A phenylalanine, lying between a pair of threonines and a pair of aspartates, marked the site on this target, a STAS domain-containing protein. The binder was an antibody Fv. Every structure and every effect on binding below came from prediction, so treat them as presumably reasonable guesses, with nothing measured.

Target sequence: MKIEKTLEGKTLTVKLDGRLDTNTTPKVEEELKEILPGVEDLVLDFGDLKYISSAGLRLILSTQKTMNQQGSLVIRNVNDMVMEIFETTGFDDVLTIE

Starting Fv: VH: EVQLLESGGGLVQPGGSLRLSCAASGFKFSSFNMSWVRQAPGKGLEWVSSIRVKNGSTYYADSVKGRFTISRDNSKNTLYLQMNSLRAEDTAVYYCARIYVNIFDEENAESVWGQGTTVTVSS VL: QAVLTQPASLSASPGASASLTCTLRSGLNVRAYFIYWYQQKPGSPPQYLLRYFDDSAKQQGSGVPSRFSGSKDASANAGILLISGLQSEDEADYYCMILHRSLIVFGGGTKLTVL

Computed backbone of the complex, before any changes:
Amino acid sequence: MKIEKTLEGKTLTVKLDGRLDTNTTPKVEEELKEILPGVEDLVLDFGDLKYISSAGLRLILSTQKTMNQQGSLVIRNVNDMVMEIFETTGFDDVLTIE
Amino acid sequence: EVQLLESGGGLVQPGGSLRLSCAASGFKFSSFNMSWVRQAPGKGLEWVSSIRVKNGSTYYADSVKGRFTISRDNSKNTLYLQMNSLRAEDTAVYYCARIYVNIFDEENAESVWGQGTTVTVSS
Amino acid sequence: QAVLTQPASLSASPGASASLTCTLRSGLNVRAYFIYWYQQKPGSPPQYLLRYFDDSAKQQGSGVPSRFSGSKDASANAGILLISGLQSEDEADYYCMILHRSLIVFGGGTKLTVL
């Protein structure tokens, strides 16, 4: 799992490369915890994300709850498989996906 | 107690119209996506239409697009299905359903179905 | 090709197990889907049994016996409903369902006979 972070003002873009599953989610969670304070606009770039499991979905949900308190969260560049996972699990009702 | 109660079914001629209603109680109706599912005599379940909380988006099966309109009135806890240009193949029991898909909300995961209301399209 | 395919019928003896399959069409991947299962007896609405996405995201319906369980067979591209310790009251129609591209899709159903 490769994590790239770009901060411009109060907008943070985090790009995830690989799979967001039980094995990789703890590191992503740790890095988000360290950088999210003060962020008003979070962009998660899924352009190189190949898969997300239920563990990854829990992290995205907790991140959305955090951003509900301090700004906004947008998910971008979601591939067809991850989009189907979002739709079948009801996440497209709670996420902003562009 | 979570309940859904359909009404408005009946006998109608081909080309006619009916409006189905579904009264909801025992849950916060405005917070849930709602659906209509039908079952023709001796046949399987067929999804007809859904209305989502997010943006009020509506979805229809190809077999009913352009003829049926789903709507809701959250102040009355009521779901509707306006059925126009009815055909013999629309003959079925119509169920109002809350089919909830949120992966992490286990409290509301159980689907809720009404008893159904029968629509018969016959000359 | 139908989105979901279920065998039309299945028979098994009391006390045995039944494995009901729900096969997704070519081009869909069962790993990407939450699979829902319903039981329907004559004259009644469908009753929710369970849903299964993976072992960390599954839920059993209220009052549904633990002998009902869900799983997936990725090599067959199928959701599986396993009913163990079959009882005469398990004789019913069984439907699988997925949400595909924001649409609810039901399988054609399997009539389970307990002989």

Binder residues carry HC for the heavy chain or LC for the light chain, and numbered residues without a prefix are the target's. Numbering runs sequentially along each chain, not by an antibody scheme.

In the starting model, HC Ile103 and HC Phe104 of CDR-H3 met that phenylalanine, Phe91, while HC Arg52 of CDR-H2 formed salt bridges with Asp92 and Asp93. The light chain covered the helical stretch from Met81 to Thr89 and reached Ser54 and Arg58 with CDR-L2. Each round was built on the current lead and compared with it.

Round 1 put lysine in place of LC Ser102, after which predicted binding improved. The serine, in CDR-L3, had only grazed Glu87 and Asp92, whereas the lysine lay against Glu87. A longer, positive side chain plausibly suited this acidic patch, although no salt bridge appeared. The substitution was carried forward.

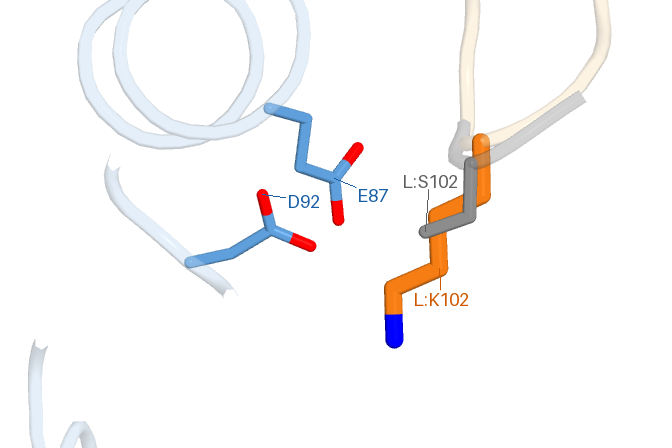
Lysine in place of LC Ser102 near Glu87 and Asp92, with the old side chain gray, the new one orange and target residues blue. Each close-up shows one of several predicted models, with close polar atoms joined by dashes; the text follows the consensus of the predictions, so the two can differ.

In round 2, asparagine in place of LC Ala32 appeared to have no real effect on predicted binding. The CDR-L1 alanine had rested against Met81. Asparagine instead hydrogen-bonded to Glu84, leaned on Glu84 and Ile85, and made a backbone hydrogen bond to Thr88. Among other shifts, LC Asp54 lost its bond to the Ser54 backbone, so gains and losses may have cancelled. The current lead stayed.

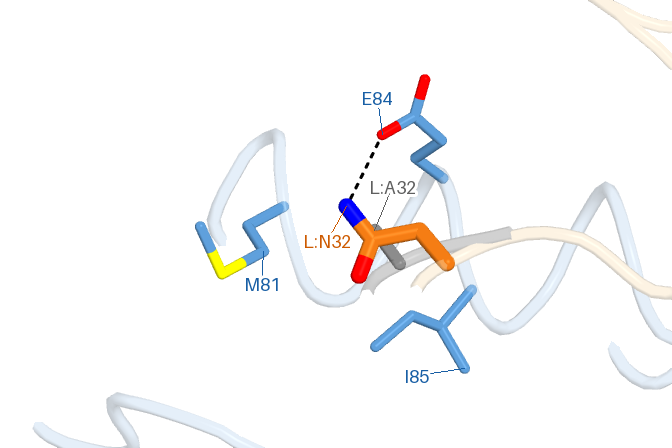
Asparagine in place of LC Ala32, with Met81, Glu84 and Ile85.

Round 3 combined serine in place of HC Ile103 with phenylalanine in place of LC Leu99, and modelled binding was impaired. Serine kept the backbone-to-backbone hydrogen bond and packing with Thr89 but no longer reached Phe91. The phenylalanine, in CDR-L3, only brushed Thr88, where leucine had packed. Either loss of nonpolar contact could have been responsible, and neither substitution was kept.

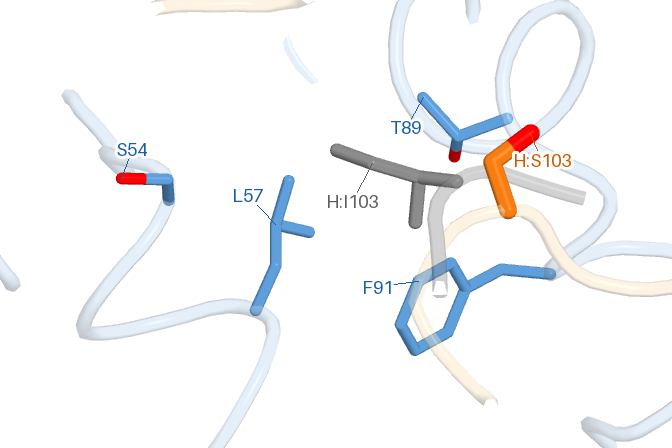
Serine in place of HC Ile103, with Ser54, Leu57, Thr89 and Phe91.

With aspartate in place of LC Ala32 in round 4, the binder was predicted to bind far less tightly. Alanine had touched Met81, but the variant could not be placed reliably, leaving no new contacts to read. Since the similarly sized asparagine had been tolerated, the likely trouble was negative charge near Glu84. Alanine stayed.

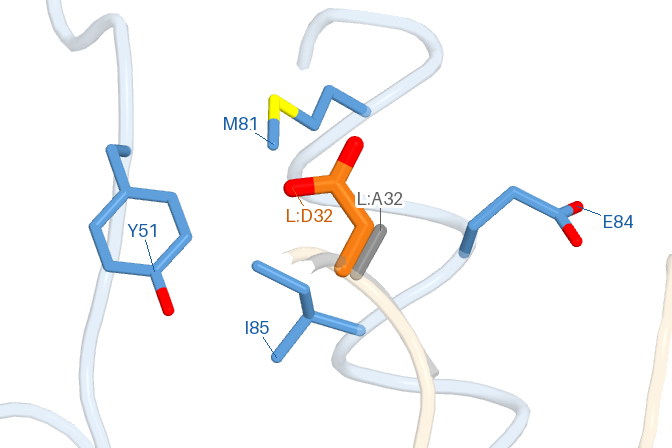
Aspartate in place of LC Ala32, laid onto the earlier design's pose, with Tyr51, Met81, Glu84 and Ile85.

The round 5 variant, with tyrosine in place of LC Asp54, lost a great deal of predicted affinity. This CDR-L2 aspartate had hydrogen-bonded to both the side chain and the backbone of Ser54. Tyrosine gave no trustworthy arrangement of the complex and was dropped. A bulky ring presumably could not reproduce the bonds of a compact carboxylate.

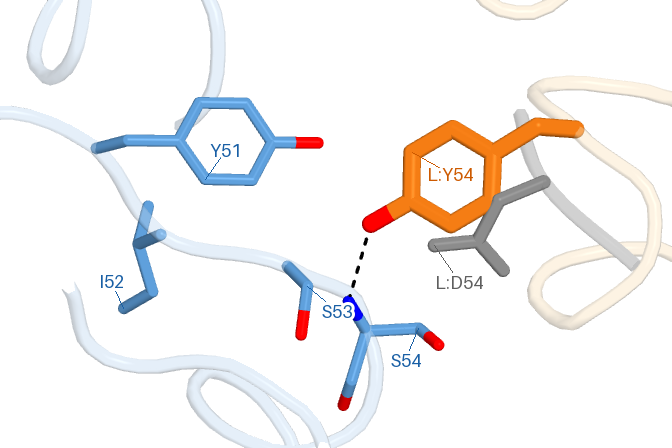
Tyrosine in place of LC Asp54, with Tyr51, Ile52, Ser53 and Ser54.

For asparagine in place of LC Phe53 in round 6, the computed verdict was much worse binding. The CDR-L2 ring had lain across Ile85 and Thr89, while asparagine merely skimmed Ser54, and the CDR-L1 contacts rearranged as well. A small polar amide probably left that nonpolar surface poorly covered. The current lead kept its phenylalanine.

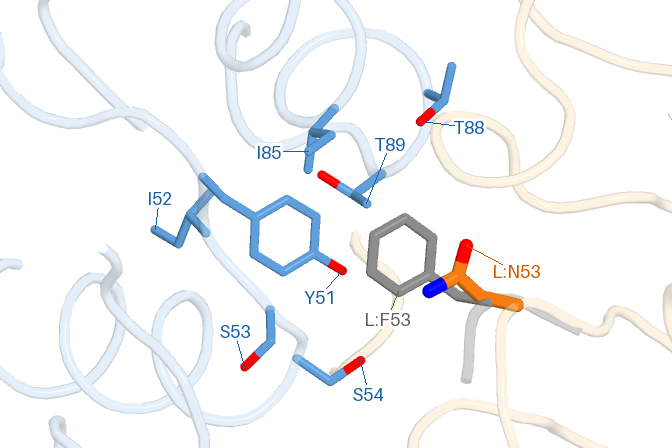
Asparagine in place of LC Phe53, with target residues including Ser54, Ile85 and Thr89.

Round 7 put threonine in place of LC Asp54, after which predicted binding fell sharply. Where aspartate had held Ser54 through side chain and backbone, the model again found no dependable placement. Threonine is small and can hydrogen-bond, so bulk alone could not account for both results here. The carboxylate's charge and geometry seemed to matter, and aspartate was retained.

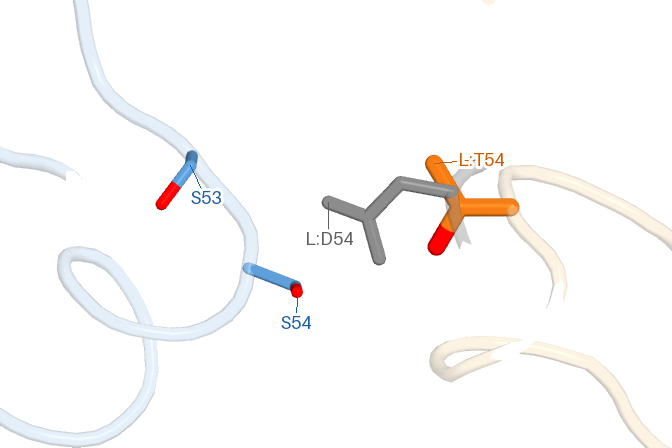
Threonine in place of LC Asp54, with Ser53 and Ser54.

In round 8, aspartate in place of LC Arg101 appeared to impair modelled binding. The CDR-L3 arginine had made a backbone hydrogen bond to Glu84. Aspartate brought a negative charge close to both Glu84 and Glu87, making repulsion the natural explanation. It was not carried forward.

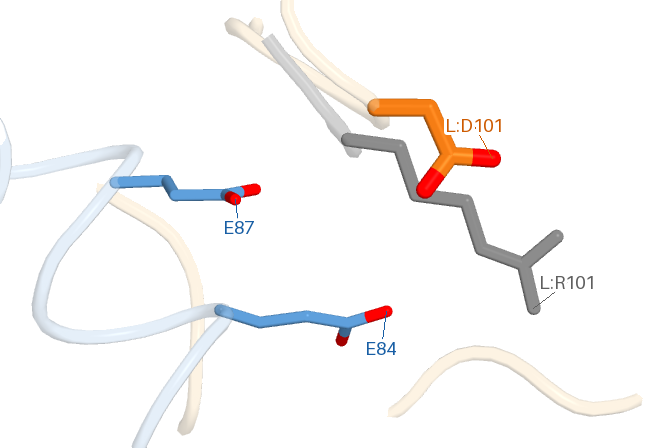
Aspartate in place of LC Arg101, with Glu84 and Glu87.

Round 9 tried leucine in place of LC Phe34, and computed binding was improved. Both residues, in CDR-L1, made a backbone hydrogen bond to Thr88 and sat against Thr88 and Thr89. The differences lay nearby: HC Val101 now met Thr89, LC Tyr33 met Thr88, and LC Leu99 gained a backbone hydrogen bond to Thr88. The smaller side chain may have let neighbouring loops settle closer. This became the current lead.

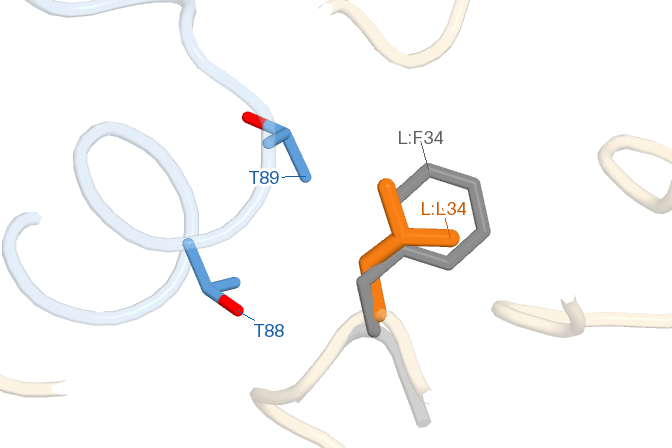
Leucine in place of LC Phe34, with Thr88 and Thr89.

With proline in place of LC Ala32 in round 10, the binder was expected to bind less tightly. Proline exchanged the Met81 contact for packing against Glu84 and Ile85 and a backbone bond to Thr88, much as the tolerated asparagine had. However, LC Leu34 lost its packing against Thr88, and LC Phe53 came away from Ser53. The rigid ring may have strained the loop, and alanine again stayed.

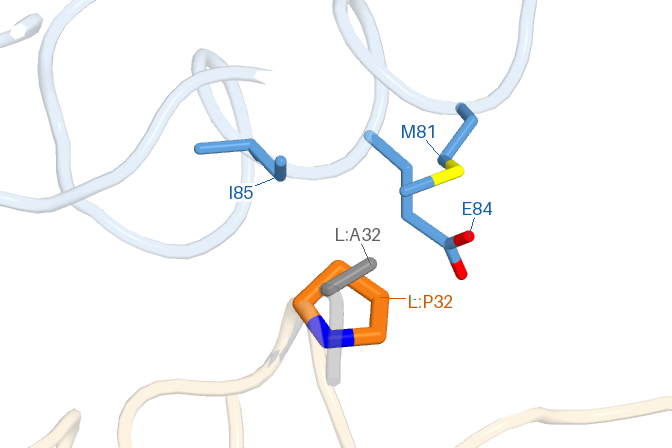
Proline in place of LC Ala32, with Met81, Glu84 and Ile85.

The round 11 variant, with aspartate in place of LC Ala57, suffered a large loss of predicted affinity. The CDR-L2 alanine had scarcely reached Ser54 and Arg58, whereas aspartate hydrogen-bonded to Ser54 and formed a salt bridge with Arg58. Those attractive-looking contacts did not explain the result. Stripping water from another carboxylate near LC Asp54 might have been costly, but that is speculation. The variant was set aside.

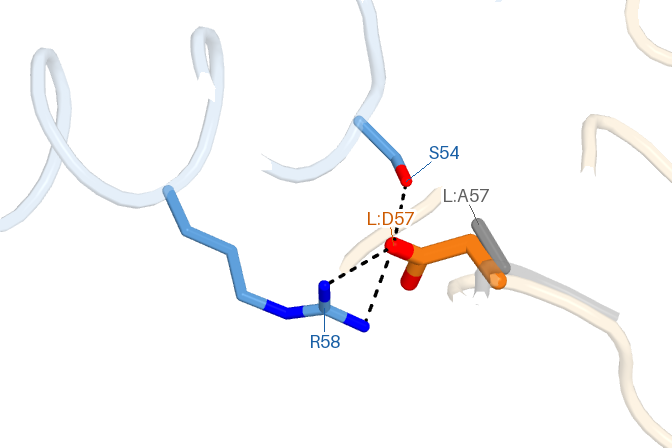
Aspartate in place of LC Ala57, with Ser54 and Arg58.

For aspartate in place of HC Ile103 in round 12, the modelled verdict was worse binding. The backbone bond with Thr89 survived, but packing against Thr89 and Phe91 vanished, and neighbouring binder residues lost contact with the threonine pair. As with serine earlier, a short polar residue seemed a poor match for this nonpolar spot. Isoleucine remained.

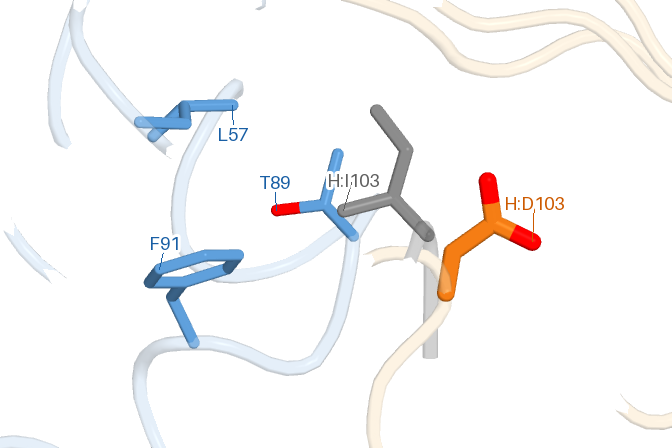
Aspartate in place of HC Ile103, with Leu57, Thr89 and Phe91.

Round 13 put asparagine in place of both HC Tyr100 and HC Val101 in CDR-H3, after which predicted binding improved. Neither residue at HC position 100 touched the target consistently, while HC Asn101 traded valine's packing against Thr89 for a hydrogen bond to the Glu87 backbone. The light chain gained contacts with Glu84 and Glu87 and gave up some with the threonines. The new bond may have helped, but the two substitutions were never separated. Both entered the current lead.

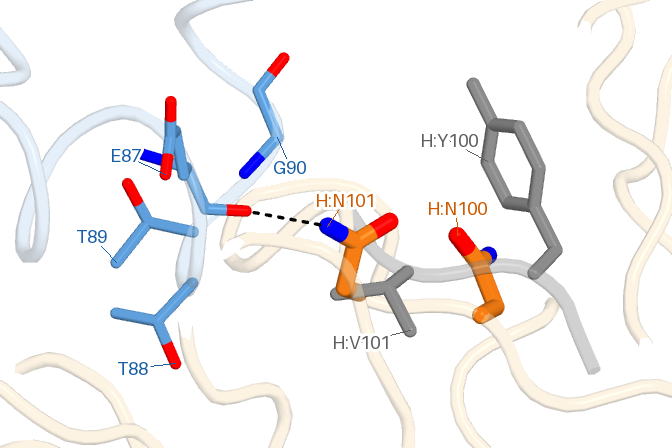
Asparagine in place of HC Tyr100 and HC Val101, with Glu87, Thr88, Thr89 and Gly90.

In round 14, glutamine in place of LC Leu34 appeared to leave computed binding about where it was. Glutamine kept the backbone hydrogen bond to Thr88, added a side-chain bond to that residue's backbone, and nestled against it. The extra bond perhaps only repaid the cost of taking an amide out of water. Leucine was kept.

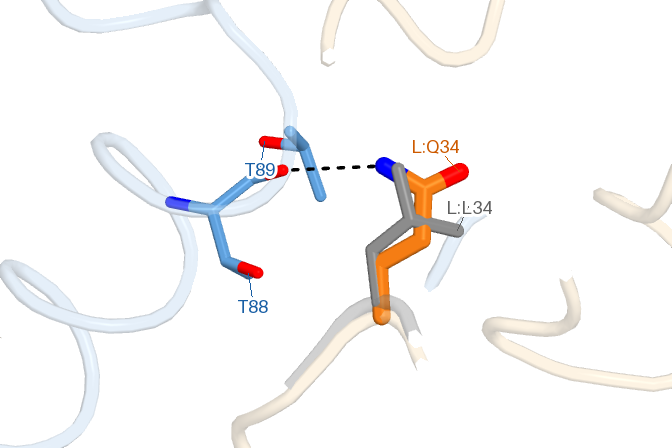
Glutamine in place of LC Leu34, with Thr88 and Thr89.

Round 15 tried lysine in place of LC Arg31, and predicted binding was preserved. The CDR-L1 arginine had sat near another positive residue, Arg19. Lysine added packing and a backbone hydrogen bond with Tyr51 but left the like charges together, which may be why little changed. The current lead stood.

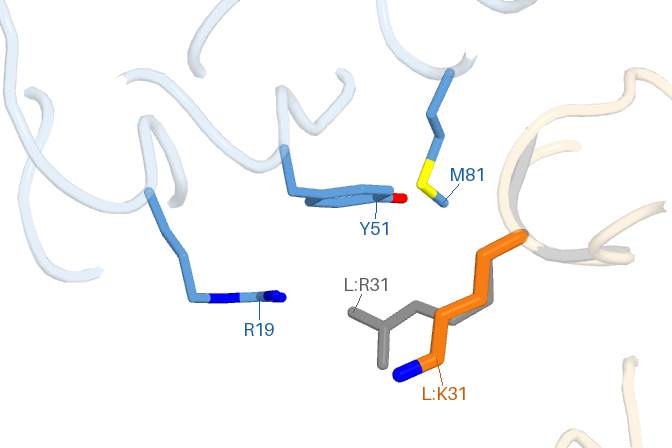
Lysine in place of LC Arg31, with Arg19, Tyr51 and Met81.

With glutamine in place of HC Phe104 and lysine in place of LC Leu99 in round 16, the binder was predicted to bind less tightly. The ring had pressed against Leu57, Arg58 and Phe91, whereas glutamine met Leu61 and Phe91. At LC position 99, both residues made only glancing contact. Losing the aromatic packing looked the likelier cause, though the pairing left that unproven. Neither substitution was kept.

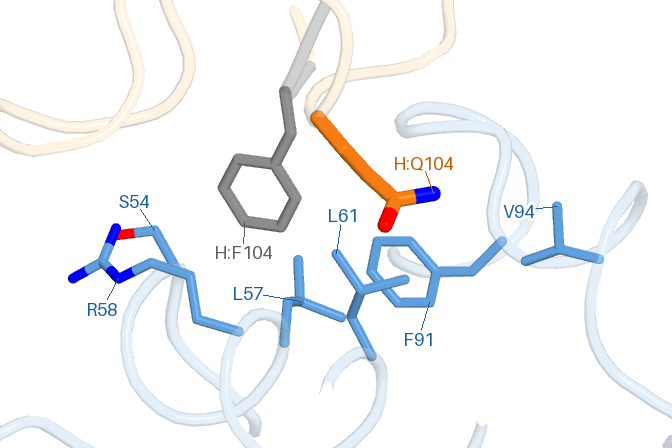
Glutamine in place of HC Phe104, with target residues including Leu57, Arg58, Leu61 and Phe91.

The best design overall was the round 13 variant, carrying LC Lys102, LC Leu34, HC Asn100 and HC Asn101. Its predicted binding was far better than that of the start, and its interface was modelled with confidence.

Final Fv: VH: EVQLLESGGGLVQPGGSLRLSCAASGFKFSSFNMSWVRQAPGKGLEWVSSIRVKNGSTYYADSVKGRFTISRDNSKNTLYLQMNSLRAEDTAVYYCARINNNIFDEENAESVWGQGTTVTVSS VL: QAVLTQPASLSASPGASASLTCTLRSGLNVRAYLIYWYQQKPGSPPQYLLRYFDDSAKQQGSGVPSRFSGSKDASANAGILLISGLQSEDEADYYCMILHRKLIVFGGGTKLTVL

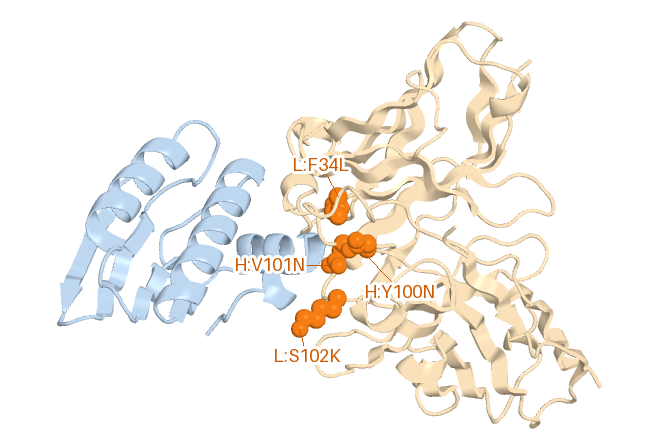
The whole final complex, with the target pale blue, the binder pale orange and the side chains that differ from the start as orange spheres.

For your own designs against this site, the predictions favored a nonpolar centre: isoleucine at HC position 103 against Thr89, phenylalanine at LC position 53 over Ile85 and Thr89, and probably phenylalanine at HC position 104 against Leu57 and Phe91. Beside that centre, they strongly favored aspartate at LC position 54 for hydrogen bonding to Ser54.

Along the acidic edge, they favored positive residues at LC positions 101 and 102, facing Glu84 and Glu87. HC Arg52 paired with Asp92 and Asp93, and LC Tyr33 bonded to Glu84, though neither was varied. Leucine or glutamine suited LC position 34, alanine or asparagine suited LC position 32, and asparagines suited HC positions 100 and 101 as a pair.

The predictions argued against short polar residues in the nonpolar centre, proline at LC position 32, and aspartate at LC positions 32, 57 or 101, even where it formed a salt bridge in the model.